# Side-chain swaps in a minibinder against a bacterial anti-sigma-factor antagonist

The starting design is a helical minibinder of 76 residues that rests its third and fourth helices against a mostly helical patch of a bacterial anti-sigma-factor antagonist. All structures and binding effects here are computed predictions, not laboratory measurements.

Target sequence: MAQSEITRQARQVIVKPGTDLVASMADGFREELQQVIRESPESVTIDLTGVEMVDSVGIGVMIAVYNSLAKVEGMLKVINANKNILNLFRTMRLDRHFTVEGTA

Starting design: SKEEVLKVVAELRKEAEKMKPDKKAYEEAMKLLDEMEKDPSNVEIVSDLFEVFIFYGPDKEKSMELLQKLLNLVNQ

A model of the two together, with the target as the first chain:
């Protein structure tokens, strides 16, 4: 089960998984984000610090989060993606739909 | 190979048929799949297919799997 670090400040939530977002972690990560979205946040930022790989299941969870946030007019932002993850997200055109930033 | 690309495109056509409630997305998916058959090495078409299927497709996990396979084949 994934155990993310979650920081809440007003209606902004930062979720830091801290580990790869792959099929084995997907159920726990999905559950954590579903609970966050029930709070109707203005924004959810997924901080990919410490994440080296995101597979198709992990991307599917992020898209589900994006779709759920859009229903409540919330924003999704992804930060600290390493070069491989950033390139993957851009190849999939995800950066046209929500903010995706690499590491500083 | 071209043969492997065309096989994945055929599978993606089956997934695109499930989009029919969204006529605009369905027509865009089918147009892109036609273009992919004509230019099977064009990675930009694969990226456009990702966008359509990820946001408008009915079975995102299956569509993602097929599109990742397509991307790998095109990048070989």
């Amino acid at each position: 089960m994934a155990q993310s670090e979650i920081t809440r400040q007003a209606r902004q939530v930062i979720v830091k998984p801290g580990t790869d977002l792959v099929a084995s972690m997907a159920d726990g990560f999905r559950e954590e984000l579903q609970q966050v979205i029930r709070e109707s946040p203005e924004s959810v930022t997924i901080d990919l610090t410490g994440v080296e790989m995101v597979d198709s299941v992990g991307i599917g969870v992020m898209i589900a989060v994006y779709n759920s946030l859009a229903k409540v007019e919330g924003m999704l932002k992804v930060i600290n993606a390493n070069k491989n993850i950033l390139n993957l997200f851009r190849t999939m055109r995800l950066d046209r739909h929500f903010t995706v930033e690499g590491t500083a | 190979s071209k043969e492997e690309v065309l096989k994945v495109v055929a599978e993606l056509r089956k997934e695109a048929e499930k989009m029919k409630p969204d006529k605009k997305a369905y027509e865009e998916a089918m147009k892109l799949l036609d273009e992919m058959e004509k230019d099977p090495s064009n990675v930009e078409i694969v990226s456009d297919l990702f966008e359509v299927f990820i946001f408008y497709g009915p079975d995102k996990e299956k569509s993602m799997e097929l599109l990742q396979k397509l991307l790998n084949l095109v990048n070989q």

On binder helix 3, E44, S47, D48 and E51 make polar contacts among target T91, R93, R96 and H97, while F50, I54 and F55 cover target I63, Y66, M92 and L94. Helix 4 adds K60, M64, Q68 and L71. Each mutant is compared with its parent, the best design so far.

## Q68->N

Predicted binding is essentially unchanged. Binder Q68 lies against target S56, whereas the shorter asparagine only grazes S56 and M92. The glutamine contact seems to contribute little, and the parent stays.

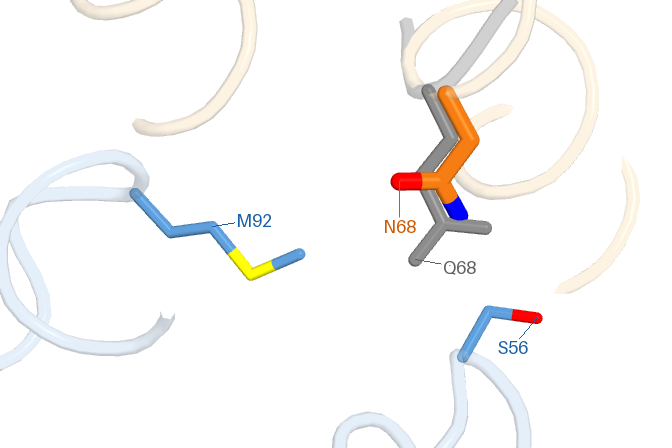
Q68->N beside target S56 and M92, with the old side chain gray, the new one orange and target residues blue. Here and below, any dashes link polar atoms that lie close in one sampled model; the text counts only contacts that most of the models share.

## K60->V

This swap is predicted to strengthen binding. The lysine leans on target I63, while valine settles against target G60. Glycine has no side chain, so a compact nonpolar group may suit the surface it leaves open. V60 is carried forward.

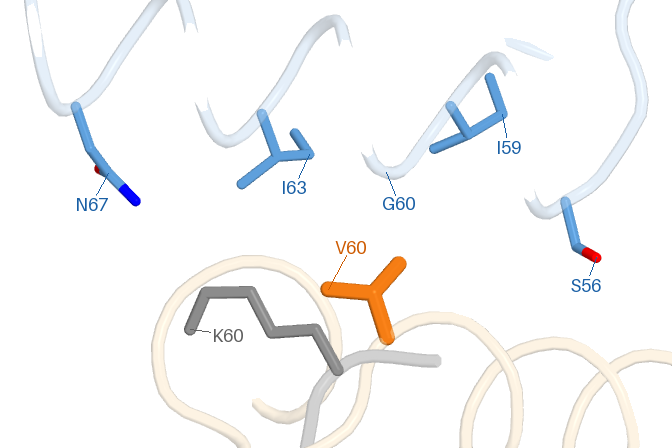
K60->V among target I59, G60 and I63.

## I54->L

The modelled interaction gets stronger. In the parent, binder I54 touches target I63, while leucine meets target M92. The two side chains are equal in size but branch differently, which suggests a gain from shape. L54 joins the parent.

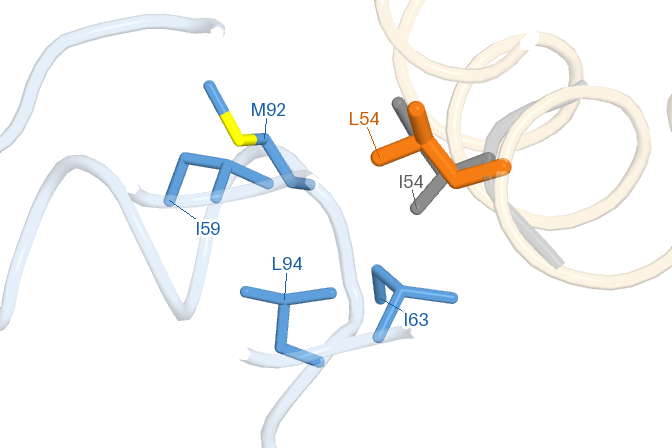
I54->L with target I59, I63, M92 and L94.

## L54->Q

Predicted binding is sharply reduced. The parent's leucine rests on target M92, but the mutant cannot be placed reliably, so its contacts are unknown. A polar amide is probably costly to bury in this greasy patch. L54 stays.

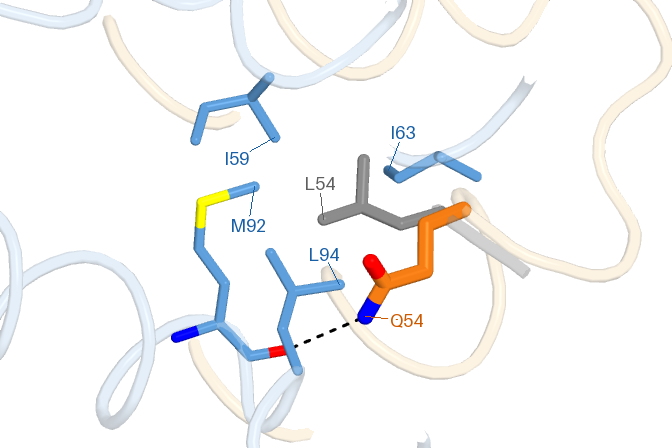
L54->Q near target I59, I63, M92 and L94.

## F50->Y and F55->H

Together these swaps are predicted to destabilize the complex severely. In the parent, F50 contacts target M92, and F55 nestles among target I63, Y66, L94 and H97. No dependable arrangement emerges for the mutant. Both swaps add polarity to hydrophobic contacts, so either could be responsible, and neither is kept.

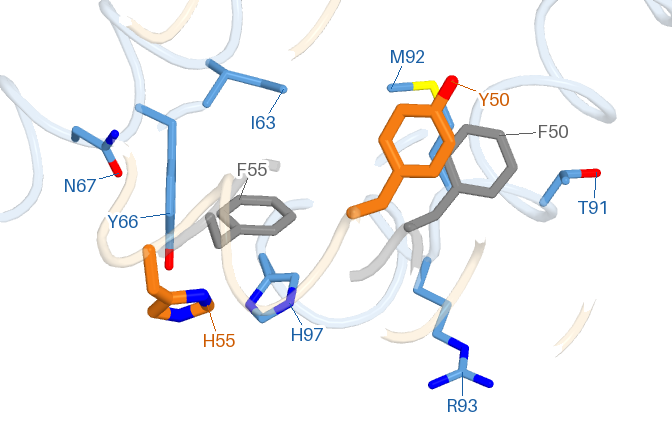
F50->Y and F55->H with target I63, Y66, M92 and H97.

## V8->A and M64->A

The pair is predicted to boost binding. Binder position 8, on helix 1, makes no lasting target contact in either form. At binder position 64, alanine keeps the contacts with target S56 and I59 but gives up M92. Elsewhere, binder E51 and E61 gain salt bridges to target R93 and R30 respectively, and binder L71 regains contact with target T91.

Trimming the methionine may let the helices seat better, though the two swaps' effects cannot be separated. Both enter the parent.

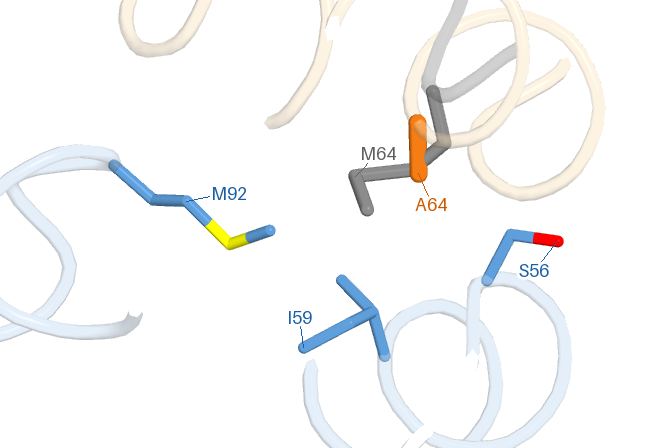
M64->A facing target S56, I59 and M92.

## E65->D and Q68->L

Predicted binding is improved. Either acid at binder position 65 only brushes target S56. Binder Q68, which in this parent touches target M92, gives way to a leucine against S56. Binder V60 loses its contact with target G60, and binder E61 its salt bridge to target R30.

A nonpolar residue may suit position 68, but the contacts do not clearly explain the gain. Both swaps are carried forward.

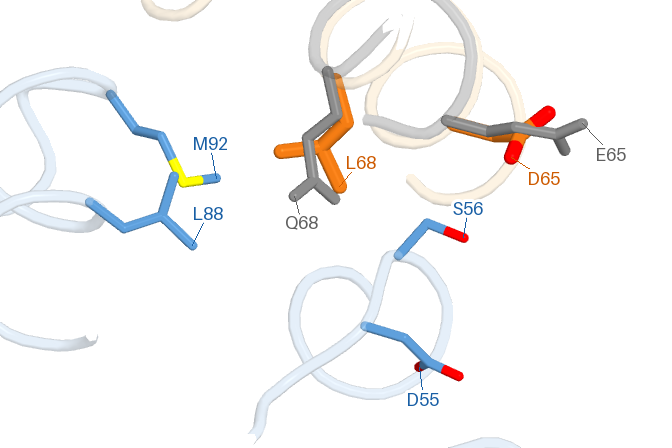
E65->D and Q68->L near target D55, S56, L88 and M92.

## S47->M and A64->Q

The modelled interaction gets far weaker. The parent's S47 hydrogen-bonds to the backbone of target T91 and touches R93, while its A64 sits against target S56 and I59. The mutant has no trustworthy placement. Methionine cannot replace that hydrogen bond, and glutamine may crowd the alanine's site, so either could do the damage. Both are dropped.

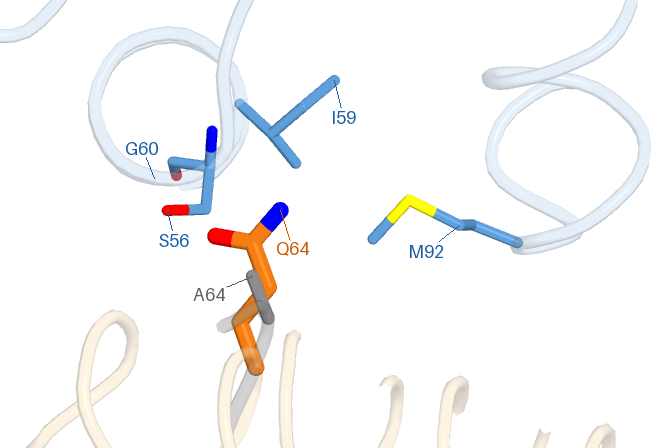
A64->Q beside target S56, I59, G60 and M92.

## F55->T and E61->K

This mutant is predicted to diminish binding greatly, and it sits differently on the target. Binder F55 reaches target I63, Y66, L94, H97 and F98, whereas threonine holds no consistent contact. Binder position 61 touches target V57 with either charge. Losing the ring is the likelier cause, although the charge reversal may contribute. The parent stands.

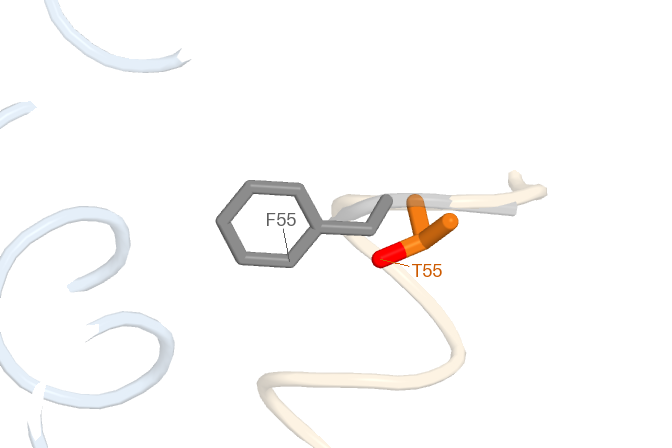
F55->T, with the old binder overlaid on the new pose and no target residue near enough to draw.

## D48->S and L68->M

Predicted binding stays about level. At binder position 48, a salt bridge to target R93 becomes a hydrogen bond. At position 68, methionine keeps target S56 and adds D55 and M92. The swaps may each be harmless or may offset one another. Neither is adopted.

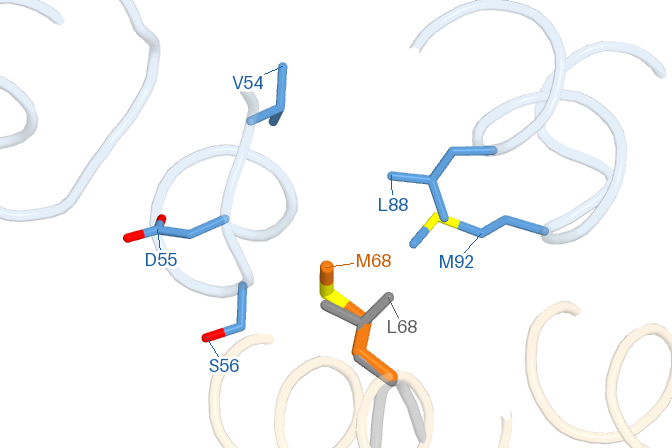
L68->M with target D55, S56, L88 and M92.

## E44->D and E51->Y

These swaps are predicted to weaken binding markedly. The shorter D44 scarcely reaches target R93, losing the salt bridge. Binder Y51 lies against target R93, R96 and H97, but lacks glutamate's salt bridges to the arginines and its hydrogen bond to the histidine. Binder L54 also loses target I59.

Binder E61 gains a salt bridge to target R30, but that apparently cannot replace the lost charge pairing. The parent keeps both glutamates.

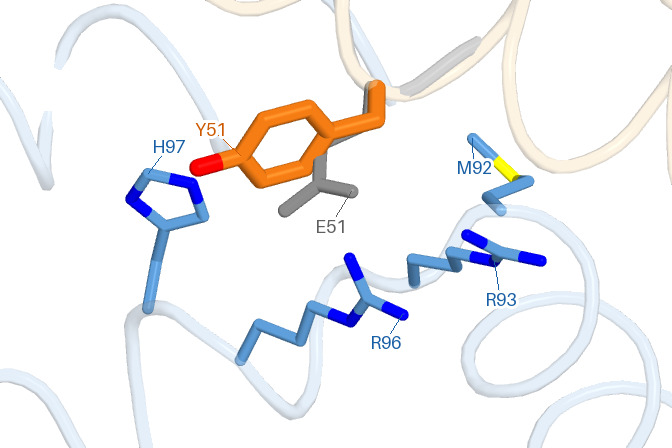
E51->Y among target R93, R96 and H97.

## E61->Y

Predicted binding is greatly reduced. The glutamate touches target V57. Tyrosine keeps that contact, adds target G60 and V61, and hydrogen-bonds to target R30. Binder V60 regains target G60, while binder L54 loses target I59.

The bulky ring may nudge the binder out of its best fit, but the contacts alone do not account for so large a drop. E61 stays.

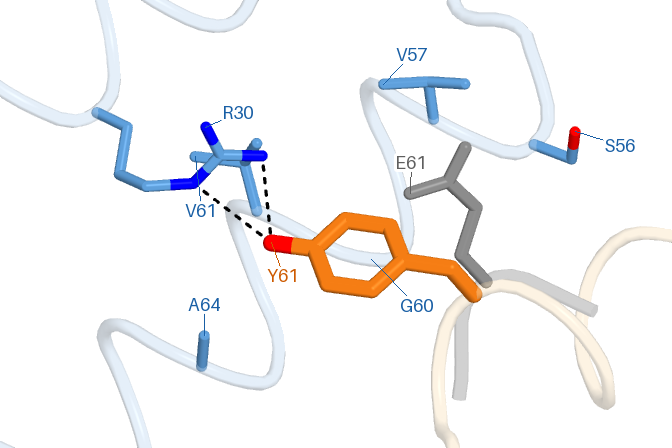
E61->Y near target R30, V57, G60 and V61.

## L68->E

The swap is predicted to destabilize the complex. Leucine's contact with target S56 is replaced by glutamate's with M92, plausibly a poor neighbor for a charge. Binder A64 loses target I59, although binder V60 picks up target G60 and binder D65 hydrogen-bonds to S56. L68 is retained.

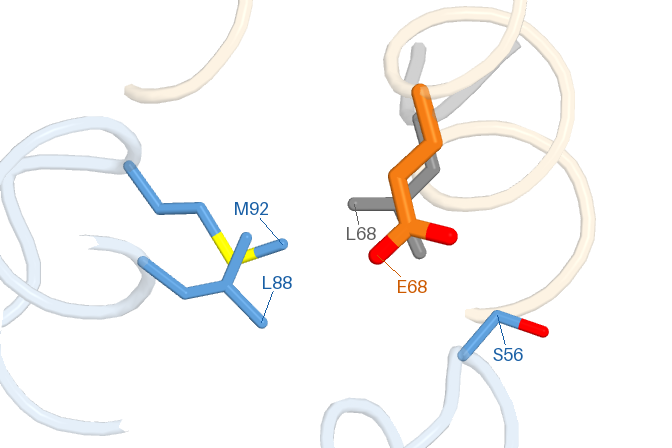
L68->E beside target S56, L88 and M92.

## S47->Y

The modelled interaction becomes much weaker. Tyrosine still touches target T91 and R93, but serine's hydrogen bond to the T91 backbone is gone. Binder L54 loses target I59, while binder E61 pairs with target R30 and binder L68 reaches target M92. As with the mutant carrying M47, the site seems to need a small hydrogen-bonding group. S47 remains.

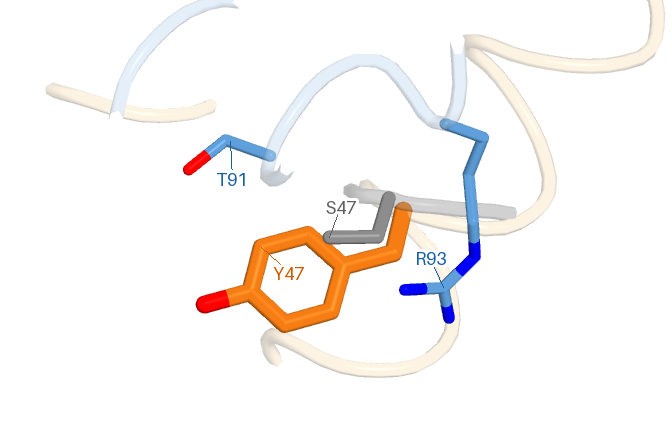
S47->Y against target T91 and R93.

## F55->I

Isoleucine is predicted to diminish binding. Of the ring's target partners, I63, Y66, L94, H97 and F98, it keeps only H97. Binder E51 also loses its salt bridge to target R93, and binder L54 its contact with target I59. Hydrophobicity without the ring's reach appears insufficient, and F55 stays.

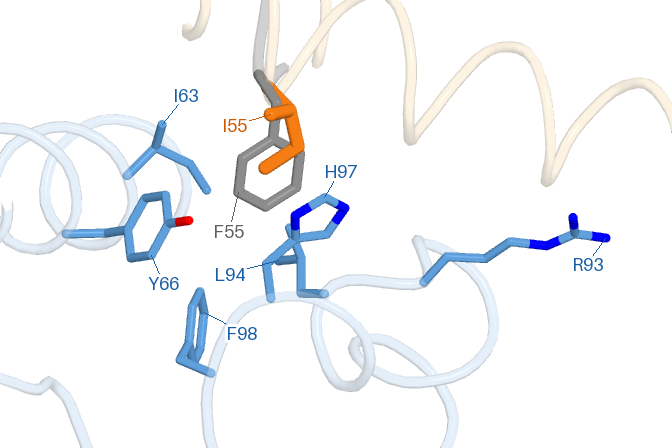
F55->I with target I63, Y66, L94, H97 and F98.

## M36->F and L68->Q

Predicted binding is reduced. Neither residue at binder position 36, on helix 2, engages the target steadily. Glutamine at 68 trades target S56 for M92, and binder V60 gains target G60. Binder E51 loses its salt bridge to target R93, and binder A64 parts from target I59. The resemblance to L68->E points toward position 68, though F36 could affect the binder's own fold. Neither swap is kept.

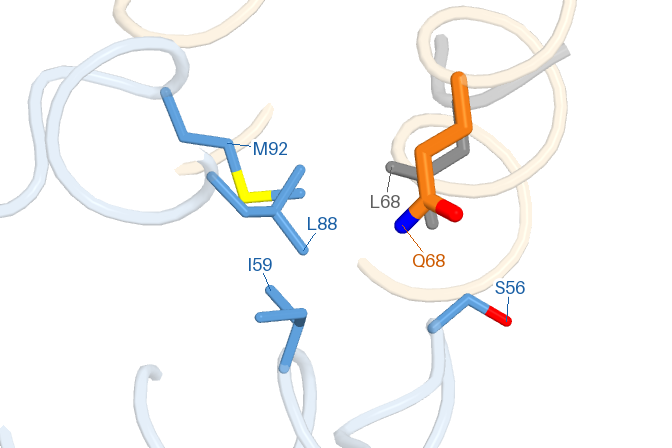
L68->Q near target S56, I59, L88 and M92.

## The resulting design

The best design carries V8->A, I54->L, K60->V, M64->A, E65->D and Q68->L. Its predicted binding is greatly improved over the start, and its interface is modelled with confidence.

Final sequence: SKEEVLKAVAELRKEAEKMKPDKKAYEEAMKLLDEMEKDPSNVEIVSDLFEVFLFYGPDVEKSADLLLKLLNLVNQ

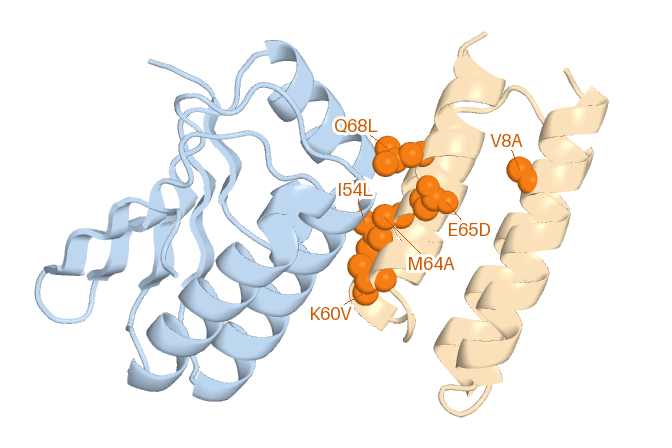
The whole final complex, with the target pale blue, the binder pale orange and side chains that differ from the start as orange spheres.

## What this target wants from a binder

The predictions favor acidic residues on binder helix 3: E44 and E51 paired with target R93, and E51 also reaching R96 and H97. Binder D48 joins this network but appears more negotiable. At binder position 47, they favor a small serine that hydrogen-bonds to the backbone of target T91.

Alongside, they favor a hydrophobic core, with binder F50 and L54 on target M92 and the ring of binder F55 among target I63, Y66, L94, H97 and F98. On helix 4, the preferred combination is nonpolar V60, A64 and L68, though the latter two arrived with other swaps. Binder E61 and L71 complete the surface against target V57 and T91.

The predictions argue against adding polarity to the core, shrinking F55, breaking up the acidic cluster, placing glutamate at 68, or putting tyrosine at 47 or 61, even where a larger side chain touches more of the target.